The site on this hemerythrin from Anaerolineae posed a mixed chemical problem: its helices presented aromatic rings interspersed with lysines and glutamates. A nanobody had to cover the greasy patches without stranding the charges beside them. Every structure and effect on binding described here was a model's prediction, presumably reasonable but never measured.

Target sequence: MYNPKTLNWSEEMGTGDPEIDAQHSYLINFFNELGESIRKGYAPEDIEKVLKIMRFYAEWHFEKEENCMERHHCPAAKINQNAHAVFIQKLNTYQKEYEQSGGSVELAIKIHENLTEWIVNHILVVDTQLRPCIADEK

Starting nanobody: QVQLVESGGGLVQVGGSLRLSCVVSGSFDEIFMMGWYRQAPGKRREMVADIFSFGAIFYAGSVKGRFTISRDNAKKTSYLQMNNVKPEDTGVYYCRLFTSGSYWGQGTQVTVSS

The predicted pose of the binder on its target:
Amino acid sequence: MYNPKTLNWSEEMGTGDPEIDAQHSYLINFFNELGESIRKGYAPEDIEKVLKIMRFYAEWHFEKEENCMERHHCPAAKINQNAHAVFIQKLNTYQKEYEQSGGSVELAIKIHENLTEWIVNHILVVDTQLRPCIADEK
Amino acid sequence: QVQLVESGGGLVQVGGSLRLSCVVSGSFDEIFMMGWYRQAPGKRREMVADIFSFGAIFYAGSVKGRFTISRDNAKKTSYLQMNNVKPEDTGVYYCRLFTSGSYWGQGTQVTVSS
């Protein structure tokens, strides 16, 4: 039985921009929703819908975050853009693989675990670099 | 084939209220997000509010508590209720639609006078 860990936003994830932080908190909620959908045994098409919504939300959020780093001339802006592009490609590949598998629960678990690990590390390591960038301009 | 028509812009006094509407027509896929963006003279276009099909709503910090975005799925319409407007709210307000692609309206002018 899949037993996903519930993720919570924490101060260590803080970027110094309250709008970006709120977006990160909601993005984390999508990963929690995906995990719960798998645990509850939702039908393959319902899990596919959660993955699709999560991808569109991530694209939207990445656009906002990338614009924020560009406005503040952050040194991490290019690294962040590249990391985001890689993540979207990975998510697209996972969506196709899940659909082609006919909704394998084992694949859904792998996707959830891998994407969750990626997003948490990305926020902690890359997105928090916005904080000193914003502070320097004040 | 997708058309976004904004309405409701105009002149409004500081502290007043204005309601913007955006009607979507044409042939399009599932609507994922509807939003309102604005551009003041000499400034970059910025997000004002985005409302997602799954119920999430995000506001720019400068308008939180004063503006309310809503949508009517049956009418394919989004609304922006602007309350307690300030001079910095002056600008062109654009409706945005996010489906399988991103589409913009032509914009409606909002001018806040003191």

Residues were numbered sequentially along each chain, without an antibody numbering scheme. Each round was compared with the parent, the best design up to that point.

## Round 1: M33W

M33W, in CDR1, was predicted to weaken binding. The methionine had only grazed target W60, and the variant could not be placed reliably. A rigid double ring probably needed more room than this position offered.

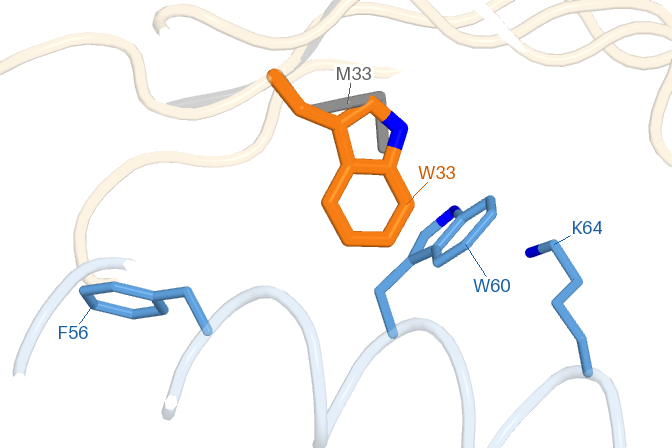
M33W (old side chain gray, new orange) is overlaid on the parent's pose near target F56, W60 and K64 (blue). In every panel, a dashed line is a polar contact in that particular model; the text goes by what most predictions agree on, which may be fewer bonds.

## Round 2: F58Y

F58Y, in CDR2, was expected to hurt. The phenylalanine had nestled among target Q23, Y26, Y57 and W60, whereas the tyrosine variant had no dependable binding mode. Its added hydroxyl may have been crowded or left without a hydrogen-bond partner.

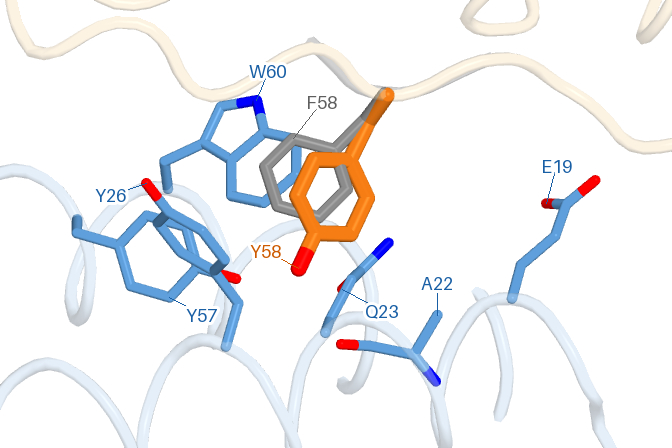
F58Y is overlaid on the parent's pose beside target Q23, Y26, Y57 and W60.

## Round 3: F32L+D50Q

F32L+D50Q was predicted to be very harmful. In CDR1, F32 had covered target I53 and F56, while D50 in CDR2 lay against target W60 and hydrogen-bonded to it. The modelled complex became uncertain, and the loss of the ring could not be separated from the loss of the charge.

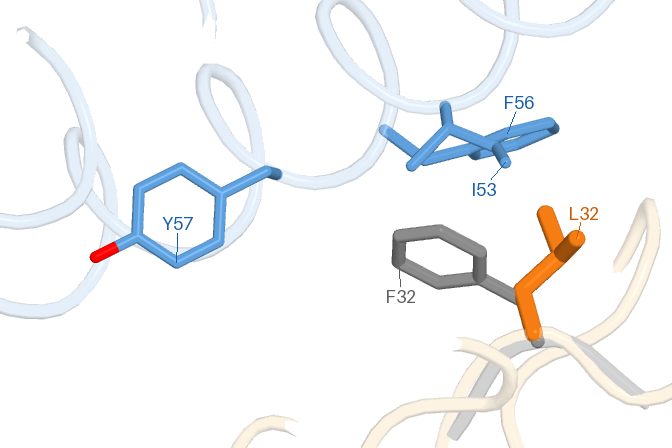
F32L is overlaid on the parent's pose near target I53, F56 and Y57.

## Round 4: A56I

The CDR2 mutation A56I was predicted to weaken binding. Alanine's methyl group had rested on target Y26, but isoleucine left the docking in doubt. The gap against that ring was probably too narrow for a larger side chain.

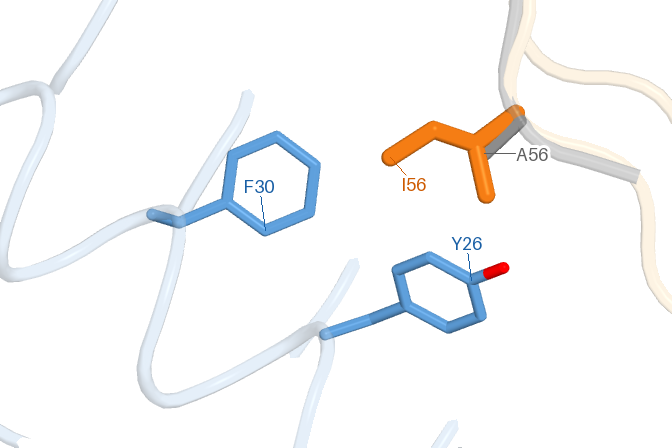
A56I is shown with target Y26 and F30.

## Round 5: F52L+F58P

Together, F52L+F58P were expected to hurt. Both CDR2 rings had contacted target Y57 and W60, with F58 also reaching Q23 and Y26. No trustworthy complex emerged. Less aromatic surface was a plausible cause, as was backbone distortion by proline.

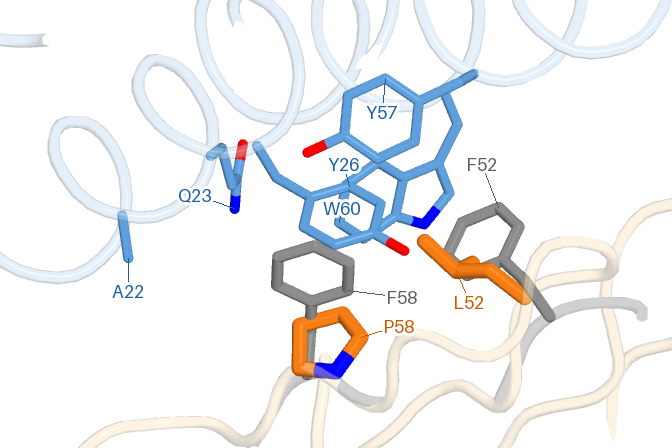
F52L+F58P is overlaid on the parent's pose beside target Y26, Y57 and W60.

## Round 6: F54I+F58Y

F54I+F58Y was predicted to be harmful. F54 in CDR2 had spanned target Y26, F30 and I53, next to the patch held by F58, and the variant's placement was unreliable. Since F58Y had been unfavorable alone, this said little about isoleucine at 54.

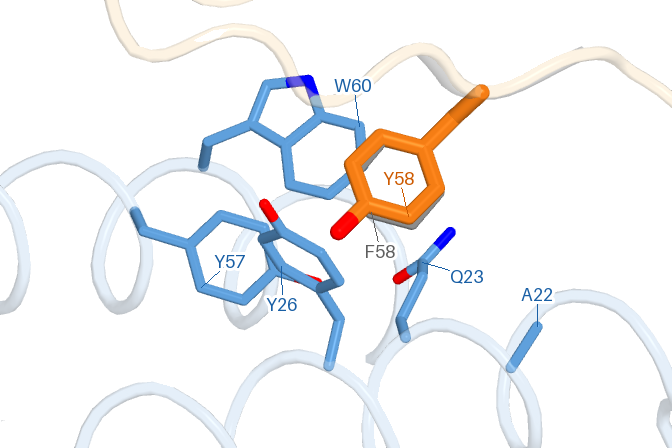
F58Y is overlaid on the parent's pose near target Q23, Y26, Y57 and W60.

## Round 7: F32W+F52M

Weaker binding was predicted for F32W+F52M. It enlarged the ring facing target I53 and F56 and put a flexible chain in place of the ring facing target Y57 and W60. Either change could have spoiled the fit, and the model gave no firm arrangement to distinguish them.

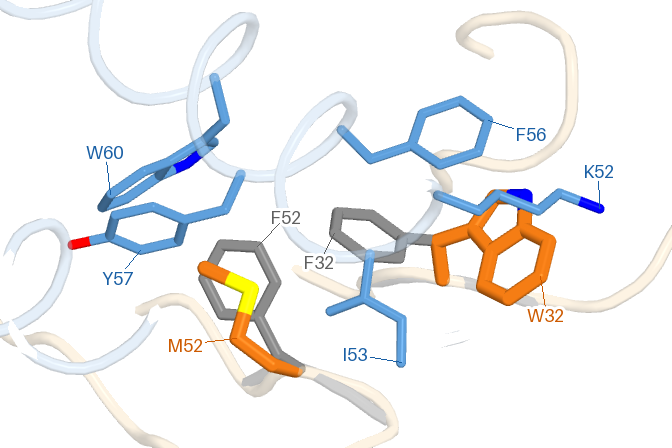
F32W+F52M is overlaid on the parent's pose near target I53, F56, Y57 and W60.

## Round 8: A56L

A56L was expected to hurt. Alanine's contact with target Y26 again gave way to an uncertain complex. Leucine branches farther from the backbone than isoleucine, so their shared outcome suggested a problem of bulk rather than branching.

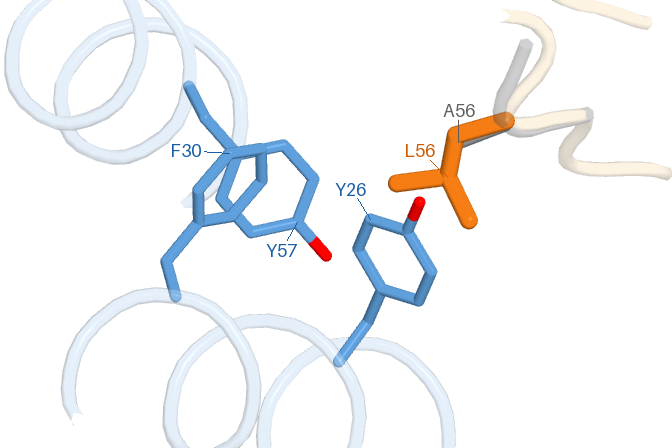
A56L is overlaid on the parent's pose beside target Y26, F30 and Y57.

## Round 9: F98R+S102T

F98R+S102T, both in CDR3, was predicted to strengthen binding and became the parent. Like the phenylalanine before it, R98 lay along target F56, but it added a salt bridge to target E59. Arginine can offer both a flat surface and a charge, which suits a ring bordered by acids.

Position 102 made no lasting target contact before or after, and binder F32 lost touch with target I53. R98 was the likelier source of the gain, although it was not tested alone.

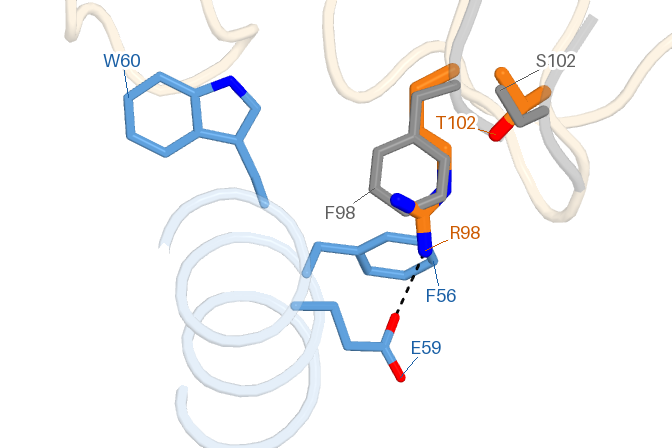
F98R+S102T is shown with target F56, E59 and W60.

## Round 10: M33V

M33V was predicted to be very helpful and was carried forward. Valine, like methionine, only brushed target W60. Elsewhere, framework Y37 settled against target K64, while binder F54 lost contact with target Y57 and binder R98 with target F56.

These shifts did not explain so large a gain. Given the result with tryptophan, a compact side chain may have let neighboring residues seat better.

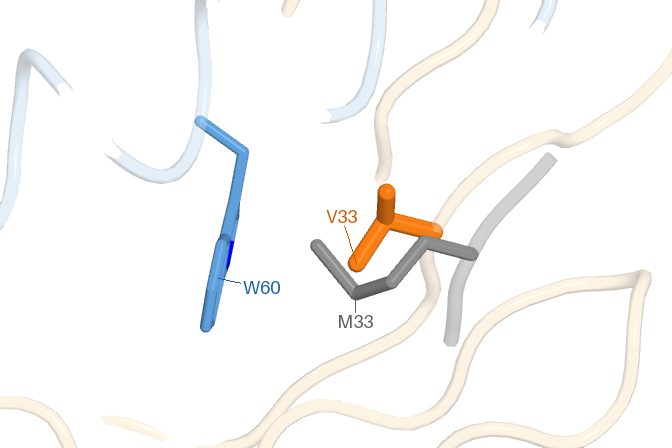
M33V is shown beside target W60.

## Round 11: F52N+F54I

F52N+F54I was expected to hurt badly. It removed two CDR2 rings that had covered target Y57 and W60 on one side and Y26, F30 and I53 on the other. The model could no longer dock the nanobody convincingly. A small amide and a branched aliphatic were presumably poor partners for that surface, though their separate costs were unknown.

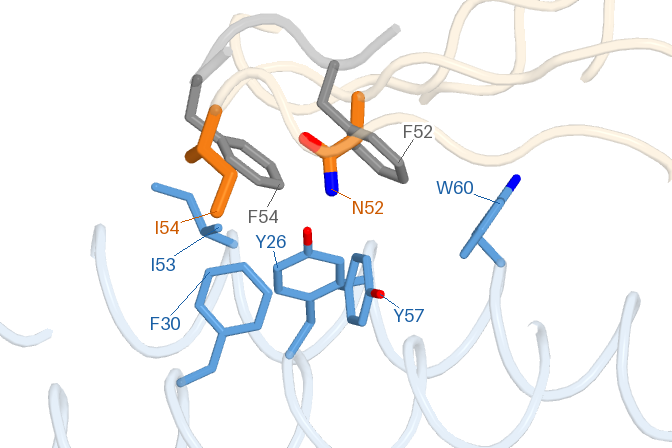
F52N+F54I is shown with target Y26, F30, I53, Y57 and W60.

## Round 12: A56E+R96E

Much weaker binding was predicted for A56E+R96E, which yielded no credible complex. R96 in CDR3 had formed a salt bridge with target E63, despite the nearby positive charge of target K64. Reversing it probably set acid against acid, while the other glutamate brought bulk and charge to the snug spot beside target Y26. Either could have been responsible.

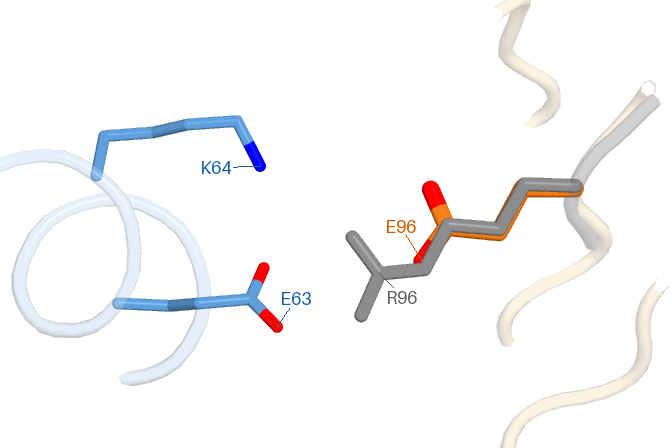
R96E is overlaid on the parent's pose near target E63 and K64.

## Round 13: F32Y

F32Y was predicted to be harmless but no better, so the parent stayed. By then F32 rested on target K52 and F56. Tyrosine kept both contacts and added a hydrogen bond to the lysine, which may have gained little over bonding to water.

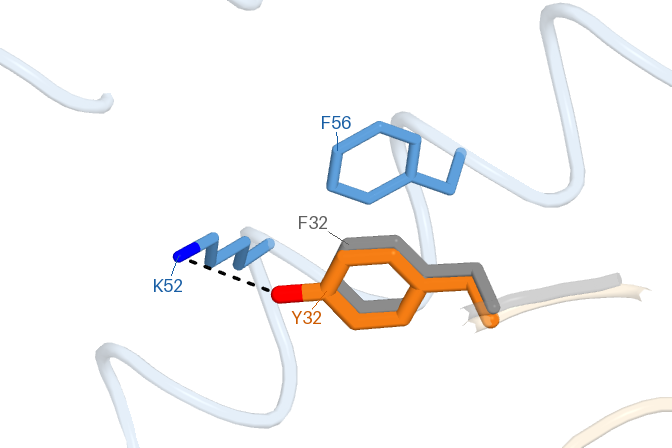
F32Y is shown with target K52 and F56.

## Round 14: F54G+Y59F

F54G+Y59F was predicted to be very harmful, and the docking became unreliable. Glycine stripped away the side chain covering target Y26, F30 and I53, whereas binder Y59 in CDR2 had merely skimmed target E19. The lost ring seemed the likelier cause, though neither mutation was isolated.

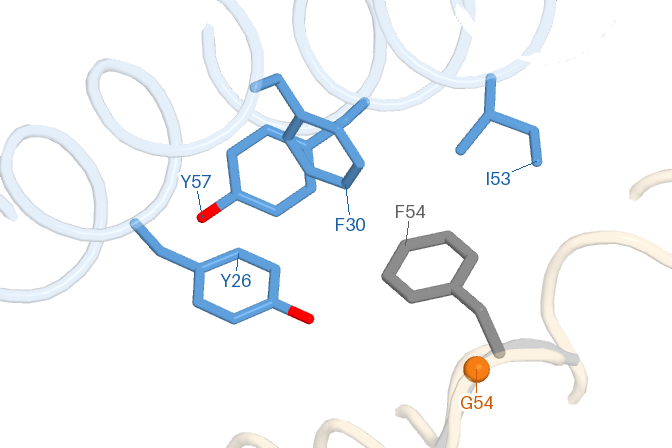
F54G is shown with target Y26, F30, I53 and Y57.

## Round 15: Y59M

Y59M was expected to make little difference and was not kept. Methionine stayed as marginal to target E19 as tyrosine had been, and binder Y37 no longer leaned on target K64. Position 59 apparently contributed little.

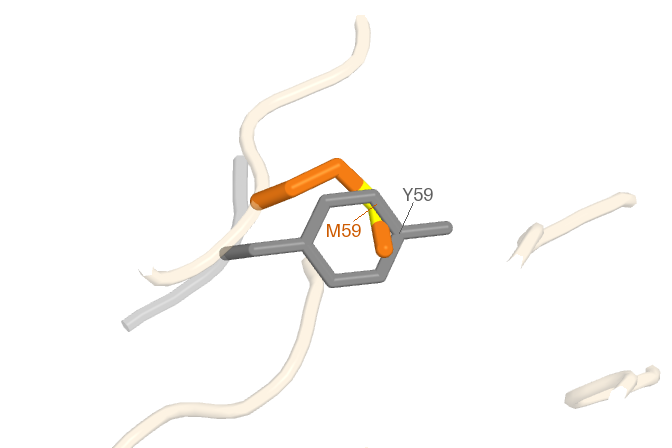
Y59M is shown with no target residue close enough to draw.

## Round 16: I31F

I31F, in CDR1, was predicted to strengthen binding and was adopted. Isoleucine had made no persistent contact, but phenylalanine reached target K49, K52, I53 and F56. Its ring probably gained by covering both hydrophobic residues and the lysines' hydrocarbon stems.

The surroundings shifted too. Binder V33 and F52 now met target F56, and binder R98 paired with target E63. Binder F32 left target F56, binder F54 left target Y26, and binder Y37 stopped leaning on target K64.

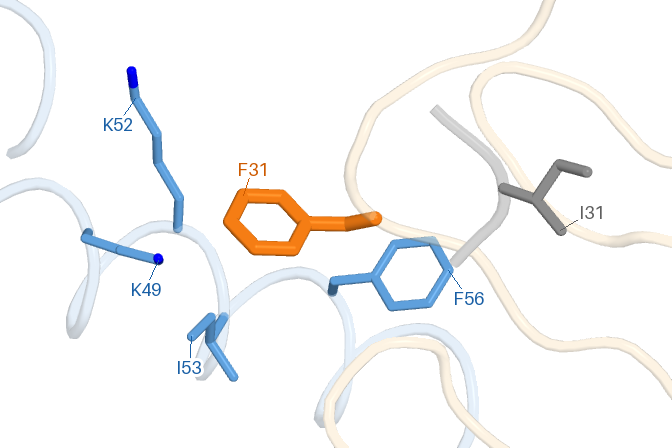
I31F is shown with target K49, K52, I53 and F56, the old binder overlaid on the new pose.

## The final design

The best design carried I31F+M33V+F98R+S102T. It was predicted to bind far more strongly than the starting nanobody, with a confidently modelled interface.

Final nanobody: QVQLVESGGGLVQVGGSLRLSCVVSGSFDEFFVMGWYRQAPGKRREMVADIFSFGAIFYAGSVKGRFTISRDNAKKTSYLQMNNVKPEDTGVYYCRLRTSGTYWGQGTQVTVSS

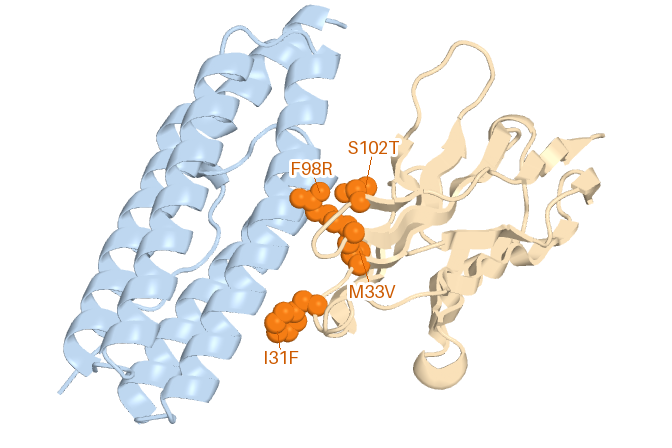
The final complex shows the target in pale blue and the binder in pale orange, with side chains changed from the start as orange spheres.

## What the target wanted

The predictions favored aromatic cover across the middle: binder F52, F54 and F58 over target Y26, F30, I53, F56, Y57 and W60, extended by binder F31 toward target K49 and K52. They also favored small side chains between the rings, with valine at binder position 33 and alanine at 56.

Around this core, the preferred model paired binder R96 and R98 with target E63. Binder D50 hydrogen-bonded to target W60 and formed a salt bridge with target K64. The framework added hydrogen bonds from Y37 to target K64 and from the G61 backbone to target E19, while its M47 lay against target K64.

Binder positions 32 and 59 tolerated tyrosine and methionine respectively, without predicted gain. The clearest things to avoid were bulk at 33 or 56 and a hydroxyl on the ring at 58. Removing CDR2 phenylalanines, replacing D50 and reversing the charge at 96 were also disfavored, though only ever in paired mutations.